Researcher: What surface does this nanobody cover on its target, the Moabitevirus baseplate wedge subunit?

Target: MATNLIDAMNNPGQPEYYSRGFYNIVEDHLQWLQDPINSNMYKVSGMEAHRYYGRFYAYLRDVVGANKPEYYYTILRVNNMTSPMQFDENWHEVLIPKDGKIDTLMEKYLAFKAG

Starting binder: EVQLVESGGGLVQAGGSLRLFCAASGFSYGGPPMAWLRQAPGKRREWVADIRYNGAANYADSVKDRFTISRDNAKNTVSLQMNSLKPEDTAIYFCARAALIDSDLDLSDPDVYDYWGQGTQVTVSS

In silico complex, binder last:
């Protein structure tokens, strides 16, 4: 049985979160995810933007405490970035989908895929 | 479903020690700050200590040097080690979590916390 730390670092999540089909669902629902009902706005300090320059996924892991890497591309797109290298000192805030909201889109994808 | 569950409260003699635990579950993101607050009978909730995701901690003057807040990000737990307990530490102790990651938040203000546990009673006898 693997340790909790090793399992967390090596657990990429369900492969469907990385699929083109799921990403199409995300693109179709970006405005919904970006709505304040579905996302919180987190302030980014100048020190954090500088420290994590060009490394948005490291910022998500280390500052936001986002431990599910299968969410990272969706969060990137919610912030209208196309590459984690775009994160820089001009980013004063980021949108982070609320608990369960990304999984709601996965549920829609899986239901559509099955039908 | 998001939850905060406190444990470790009880009855202890003055000068004694207790360790409180808070288990957080259902949250997708660990980054928002967490805190312990307390409420004595007939008084408003007061901030005791807070801790950020990176481990940076702050304490109310009344508990400084006696209490230590810590967190285990892998287990999603926060704890409060309380030493040299006094009768005036008698209260219900609440675990709380902010909704936002914002370095400008006044974490000593109870109104910045959106999530609360049910509380655990600490009673310090003279």
């Amino acid at each position: 049985m693997a340790t909790n730390l090793i399992d967390a670092m090596n657990n990429p999540g369900q492969p469907e979160y990385y699929s083109r089909g799921f990403y199409n669902i995300v693109e179709d629902h970006l405005q919904w995810l970006q709505d304040p009902i579905n996302s919180n706005m987190y302030k980014v300090s100048g020190m954090e933007a500088h420290r994590y320059y060009g490394r948005f996924y490291a910022y998500l892991r280390d500052v936001v405490g986002a431990n599910k890497p299968e969410y990272y591309y969706t969060i990137l797109r919610v912030n209208n970035m196309t590459s984690p290298m775009q994160f820089d000192e001009n980013w004063h805030e980021v949108l982070i989908p609320k608990d369960g909201k990304i999984d709601t889109l996965m549920e829609k994808y899986l239901a559509f895929k099955a039908g | 479903e998001v939850q905060l569950v406190e444990s470790g409260g009880g009855l202890v003699q003055a000068g004694g020690s207790l360790r409180l635990f808070c288990a957080a579950s259902g949250f997708s993101y660990g980054g928002p700050p967490m805190a312990w607050l307390r409420q004595a009978p007939g008084k408003r909730r007061e901030w005791v200590a807070d801790i950020r995701y990176n481990g940076a901690a702050n304490y109310a003057d009344s508990v400084k040097d006696r209490f230590t807040i810590s967190r285990d990000n892998a287990k999603n737990t926060v704890s409060l080690q309380m030493n040299s307990l006094k009768p005036e530490d008698t209260a219900i102790y609440f675990c709380a979590r902010a909704a936002l990651i914002d370095s400008d938040l006044d974490l000593s203000d109870p109104d910045v916390y959106d999530y609360w546990g049910q509380g655990t009673q600490v009673t310090v006898s003279s």

Modeller: It covers a patch of strands, helices and loops, including target N40 to K43 on one strand, D62 to A66 where a helix runs into a loop, and I96 to D99. Numbering is sequential along each chain, with no antibody scheme. All structures and outcomes here are computed rather than measured.

Researcher: The first step is G31Q in the binder's CDR1, where glycine forms a backbone-to-backbone hydrogen bond with target V64. What's the effect on binding?

Modeller: Strongly negative, by prediction. The variant has no reliable pose. Glycine may permit a close approach or backbone bend that a side chain prevents.

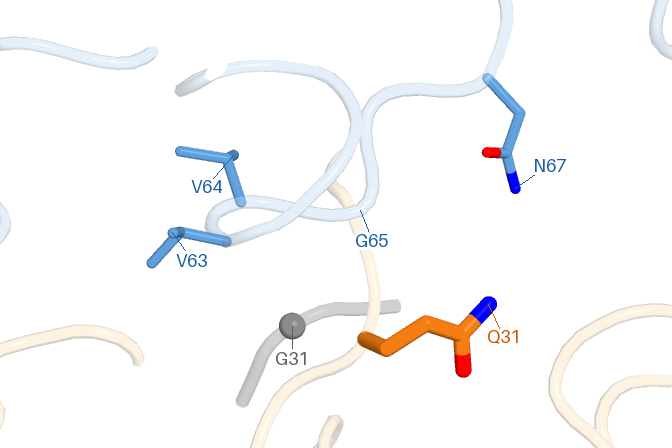
G31Q is overlaid on the earlier pose, with the old residue gray, the new one orange, and target V63, V64, G65 and N67 blue. Each close-up shows one of several predicted models, with close polar atoms joined by dashes; the text follows the consensus of the predictions, so the two can differ.

Researcher: Y29M replaces a CDR1 tyrosine that rests against target V64, A66, I96 and P97 and hydrogen-bonds to the P97 backbone. Which way does it push binding?

Modeller: Sharply downward in the predictions, with no dependable placement. Flexible methionine probably cannot stand in for the ring and its hydroxyl.

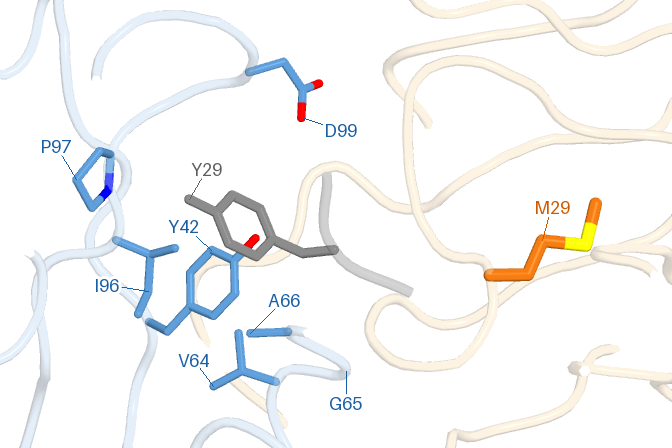
Y29M is overlaid on the earlier pose beside target V64, A66, I96 and P97.

Researcher: In CDR3, S103 only grazes target S45. Does S103P make the binder stick better?

Modeller: Yes, predicted binding improves, making this the current lead. Proline lies against target K43, although binder I101 loses contact with target V64. The ring may help by adding packing and stiffening the loop.

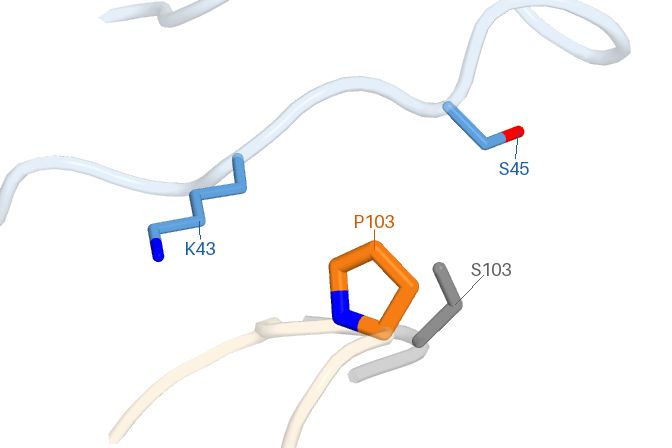
S103P is shown with target K43 and S45.

Researcher: Y29H puts histidine where tyrosine meets target V64, A66, I96 and P97. Does it help or hurt?

Modeller: It is predicted to hurt badly, and the pose is uncertain. Histidine is smaller and more polar, probably a poor match for these nonpolar neighbors.

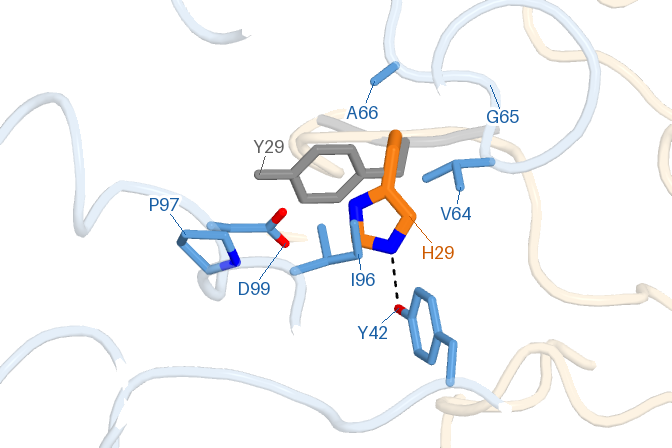
Y29H is shown with target V64, A66, I96 and P97.

Researcher: Y29F keeps the ring but removes the hydroxyl that bonds to target P97. Is it tighter or looser than the current lead?

Modeller: Far looser, as modelled, with no trustworthy pose. Since only the hydroxyl differs, its hydrogen bond appears central to this position.

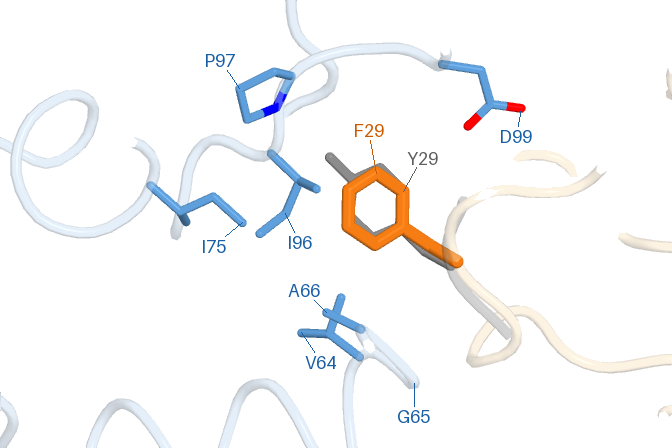
Y29F is shown with target V64, I75, I96 and P97.

Researcher: Y29W enlarges the ring that sits against target V64 and I96. What's the effect?

Modeller: The computed effect is very negative, and no convincing pose emerges. Tryptophan can donate a hydrogen bond, but its bulk and donor position likely don't fit.

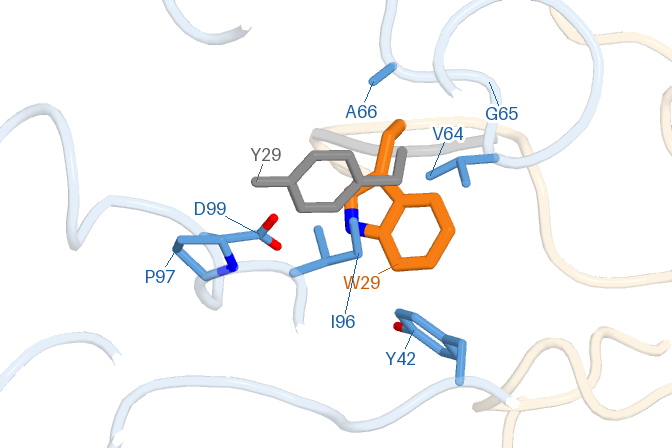
Y29W is shown with target Y42, V64, I96 and P97.

Researcher: Y29V shortens the side chain that reaches target P97. In which direction does binding move?

Modeller: Steeply downward, the predictions say, leaving the placement unresolved. Valine presumably leaves space empty, and it has no hydroxyl.

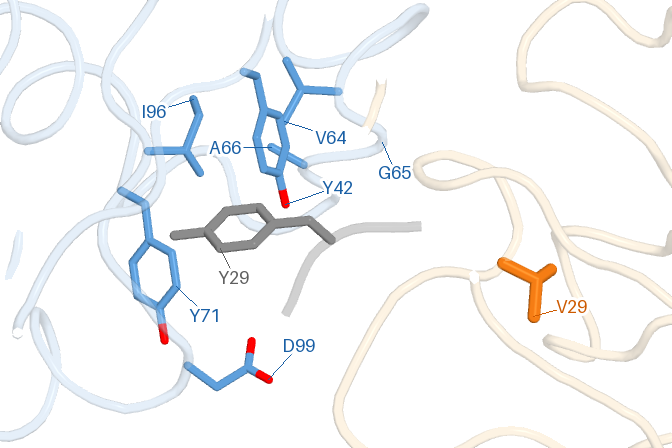
Y29V is overlaid on the earlier pose beside target V64, A66, Y71 and I96.

Researcher: Y29L offers leucine to tyrosine's nonpolar partners, including target V64 and I96. Does the binder stick better?

Modeller: No, predicted binding is much worse, again without a reliable pose. Hydrophobicity alone seems insufficient, and the current lead keeps Y29.

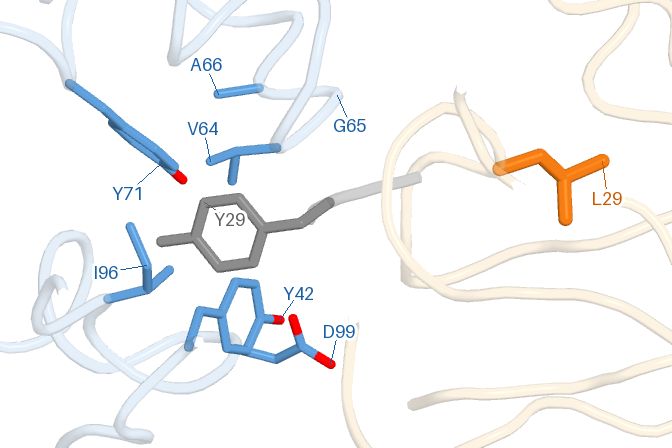
Y29L is overlaid on the earlier pose beside target V64, A66, Y71 and I96.

Researcher: In CDR3, I101 leans on target Y42 and pairs its backbone with that of target K43. Does I101F help or hurt?

Modeller: It hurts predicted binding greatly. Phenylalanine still meets target Y42, but the backbone hydrogen bond disappears, as does binder L100's contact with Y42. The larger ring may shift the loop away from the strand.

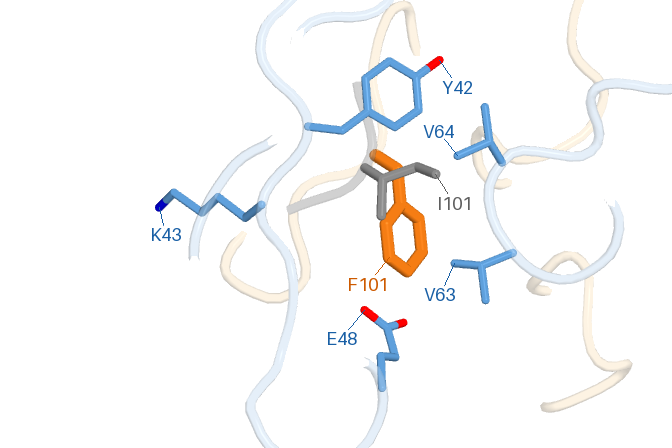
I101F is shown with target Y42, K43, V63 and V64.

Researcher: A99L enlarges a CDR3 residue that just brushes target N40 and Y42. Tighter or looser than the current lead?

Modeller: Tighter, by prediction, so it is carried forward with S103P. Leucine touches the same residues just as lightly at this step, so the contacts don't explain the gain.

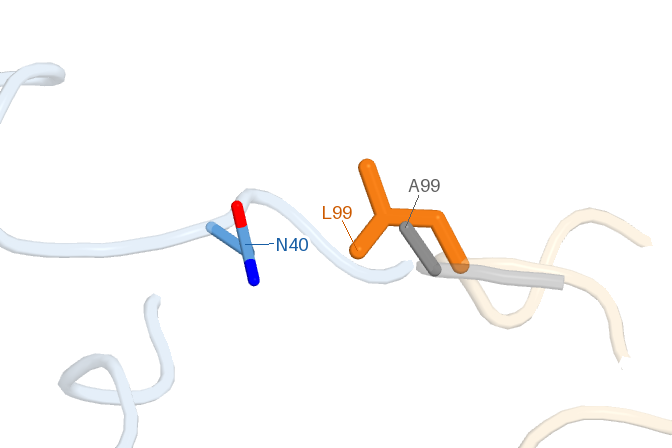
A99L is shown with target N40.

Researcher: G31F adds a ring where the binder's backbone bonds to target V64. What does that do to binding?

Modeller: The predicted effect is strongly negative, with no settled pose. Polar glutamine and nonpolar phenylalanine both fare badly here, suggesting a constraint of space or backbone shape.

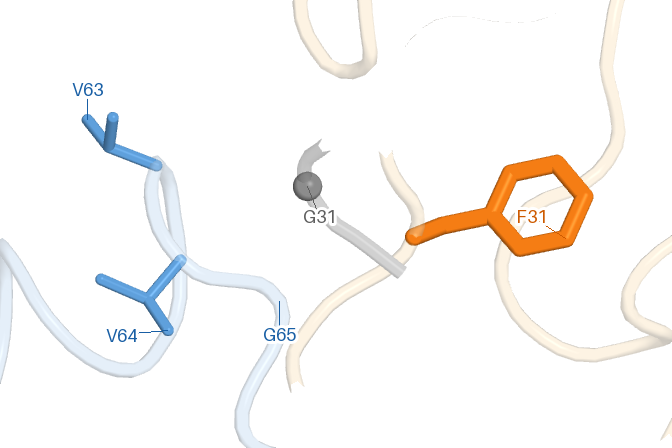
G31F is overlaid on the earlier pose beside target V63, V64 and G65.

Researcher: In CDR3, D102 lies against target K43 and forms a salt bridge with it. Which way does D102N push binding?

Modeller: Downward, as computed. Asparagine keeps the packing but loses the salt bridge. The two side chains are similar in shape, so the missing negative charge is the likely cause.

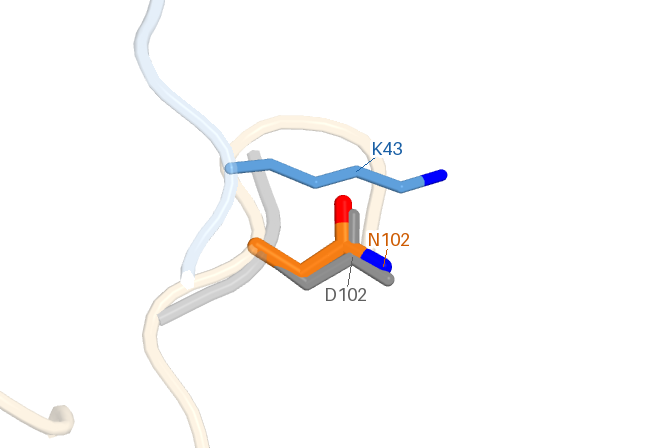
D102N is shown with target K43.

Researcher: In the current lead, CDR3's L100 contacts target N40 and Y42. Does L100I make the binder stick better?

Modeller: Yes, modelled binding improves, and the substitution joins S103P and A99L. Isoleucine has the same partners, so the contacts offer no explanation. Branching nearer the backbone might favor an extended shape alongside the target strand.

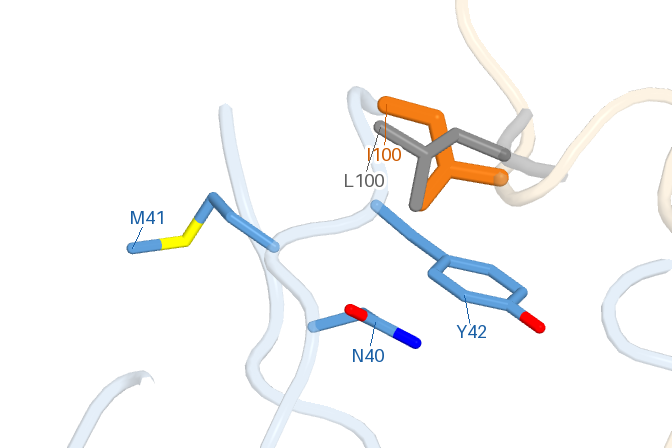
L100I is shown with target N40, M41 and Y42.

Researcher: P32A removes a CDR1 proline that rests on target Y42. Help or hurt?

Modeller: It is expected to hurt a great deal. Alanine makes no consistent target contact, and binder I101 loses touch with target V63. Proline probably supplies both a surface for the aromatic ring and a loop shape that supports nearby contacts.

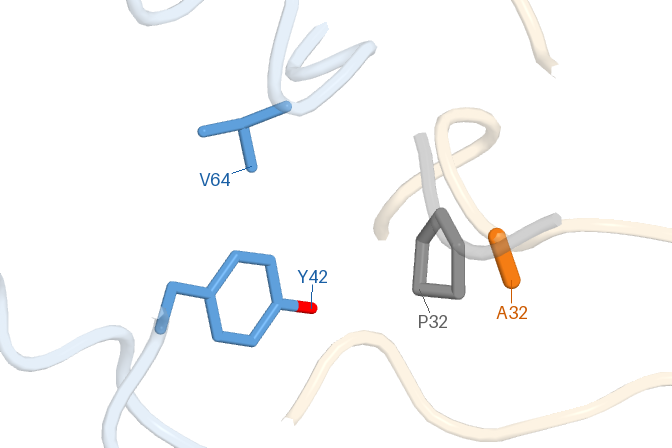
P32A is shown with target Y42 and V64.

Researcher: I100F replaces the isoleucine lying against target N40 and Y42. Is that variant tighter or looser?

Modeller: Looser than the current lead, in the predictions. Phenylalanine retains target Y42 but gives up N40, suggesting that a flat ring fits this stretch less well than a compact, branched side chain.

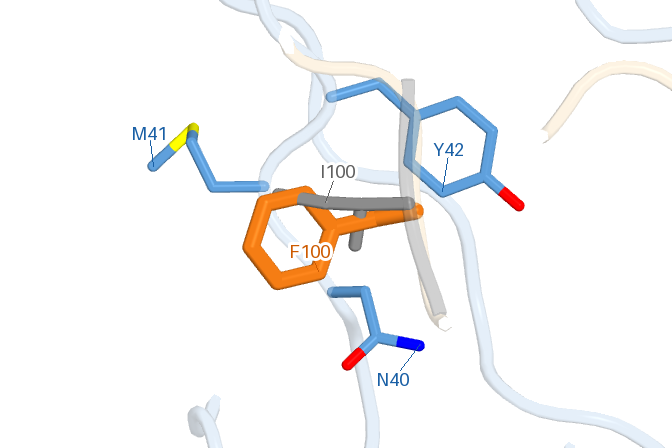
I100F is shown with target N40, M41 and Y42.

Researcher: Binder P103 now sits against target K43 and S45. What's the effect of P103L?

Modeller: Negative, as predicted from the structure of the variant. Leucine keeps target S45 but loses K43. Serine also lacks that packing, so proline's advantage plausibly comes from holding its ring beside the lysine.

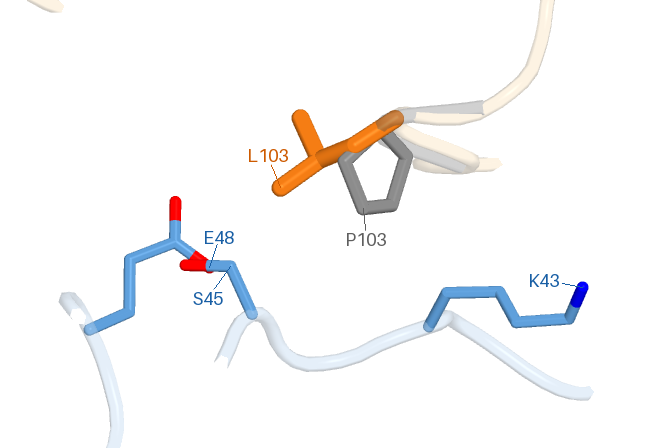
P103L is shown with target K43, S45 and E48.

Researcher: In CDR2, Y53 covers target D62 and G65 and hydrogen-bonds to target N67. In which direction does Y53D push binding?

Modeller: Far downward, by prediction, with no dependable pose. Aspartate removes the ring's broad surface, and its charge may be repelled by target D62.

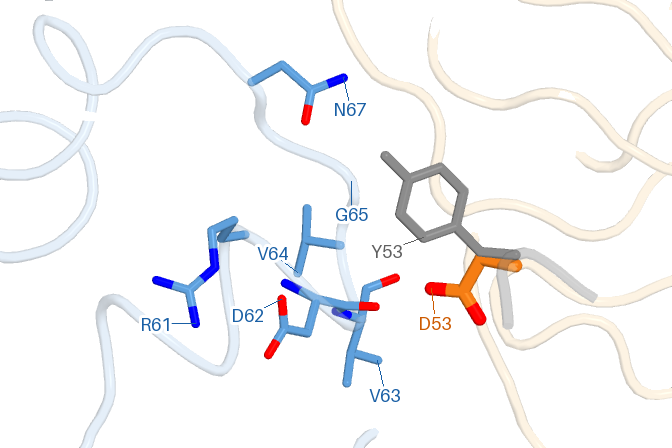
Y53D is overlaid on the earlier pose beside target D62, G65 and N67.

Researcher: Which design ranks best overall?

Modeller: The one carrying A99L+L100I+S103P, all in CDR3. It is predicted to bind far better than the start, and in its confidently modelled interface binder L99 does rest against target N40.

Its sequence: EVQLVESGGGLVQAGGSLRLFCAASGFSYGGPPMAWLRQAPGKRREWVADIRYNGAANYADSVKDRFTISRDNAKNTVSLQMNSLKPEDTAIYFCARALIIDPDLDLSDPDVYDYWGQGTQVTVSS

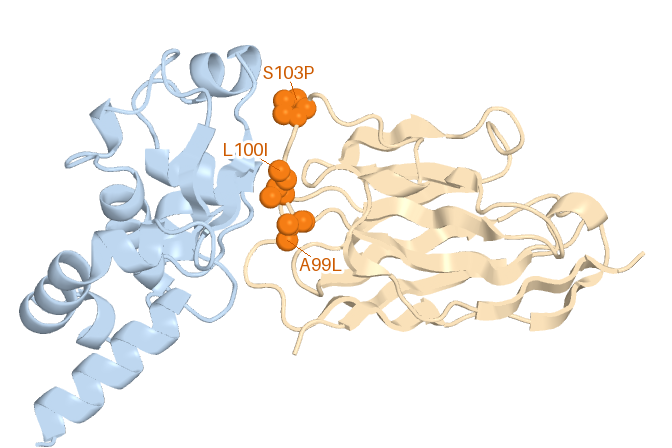
The whole final complex shows the target in pale blue and the binder in pale orange, with the A99L+L100I+S103P side chains as orange spheres.

Researcher: So what does this target want from a binder?

Modeller: In CDR1, the predictions favor tyrosine at 29, with its ring in a nonpolar patch and its hydroxyl on the target P97 backbone. They also favor glycine at 31 and proline at 32. Binder S28 and G30 add hydrogen bonds to target D99 and G65, respectively, though no step tests them. In CDR2, tyrosine at 53 supplies both packing and a hydrogen bond.

Along the target's N40 to K43 strand, they favor a CDR3 with branched aliphatic side chains at L99, I100 and I101, a negative charge at 102 for target K43, and proline at 103. They argue against replacing binder Y29, even with phenylalanine, adding bulk at 31, trimming P32, putting aspartate at 53, using phenylalanine at 100 or 101, neutralizing D102, or trading P103 for leucine.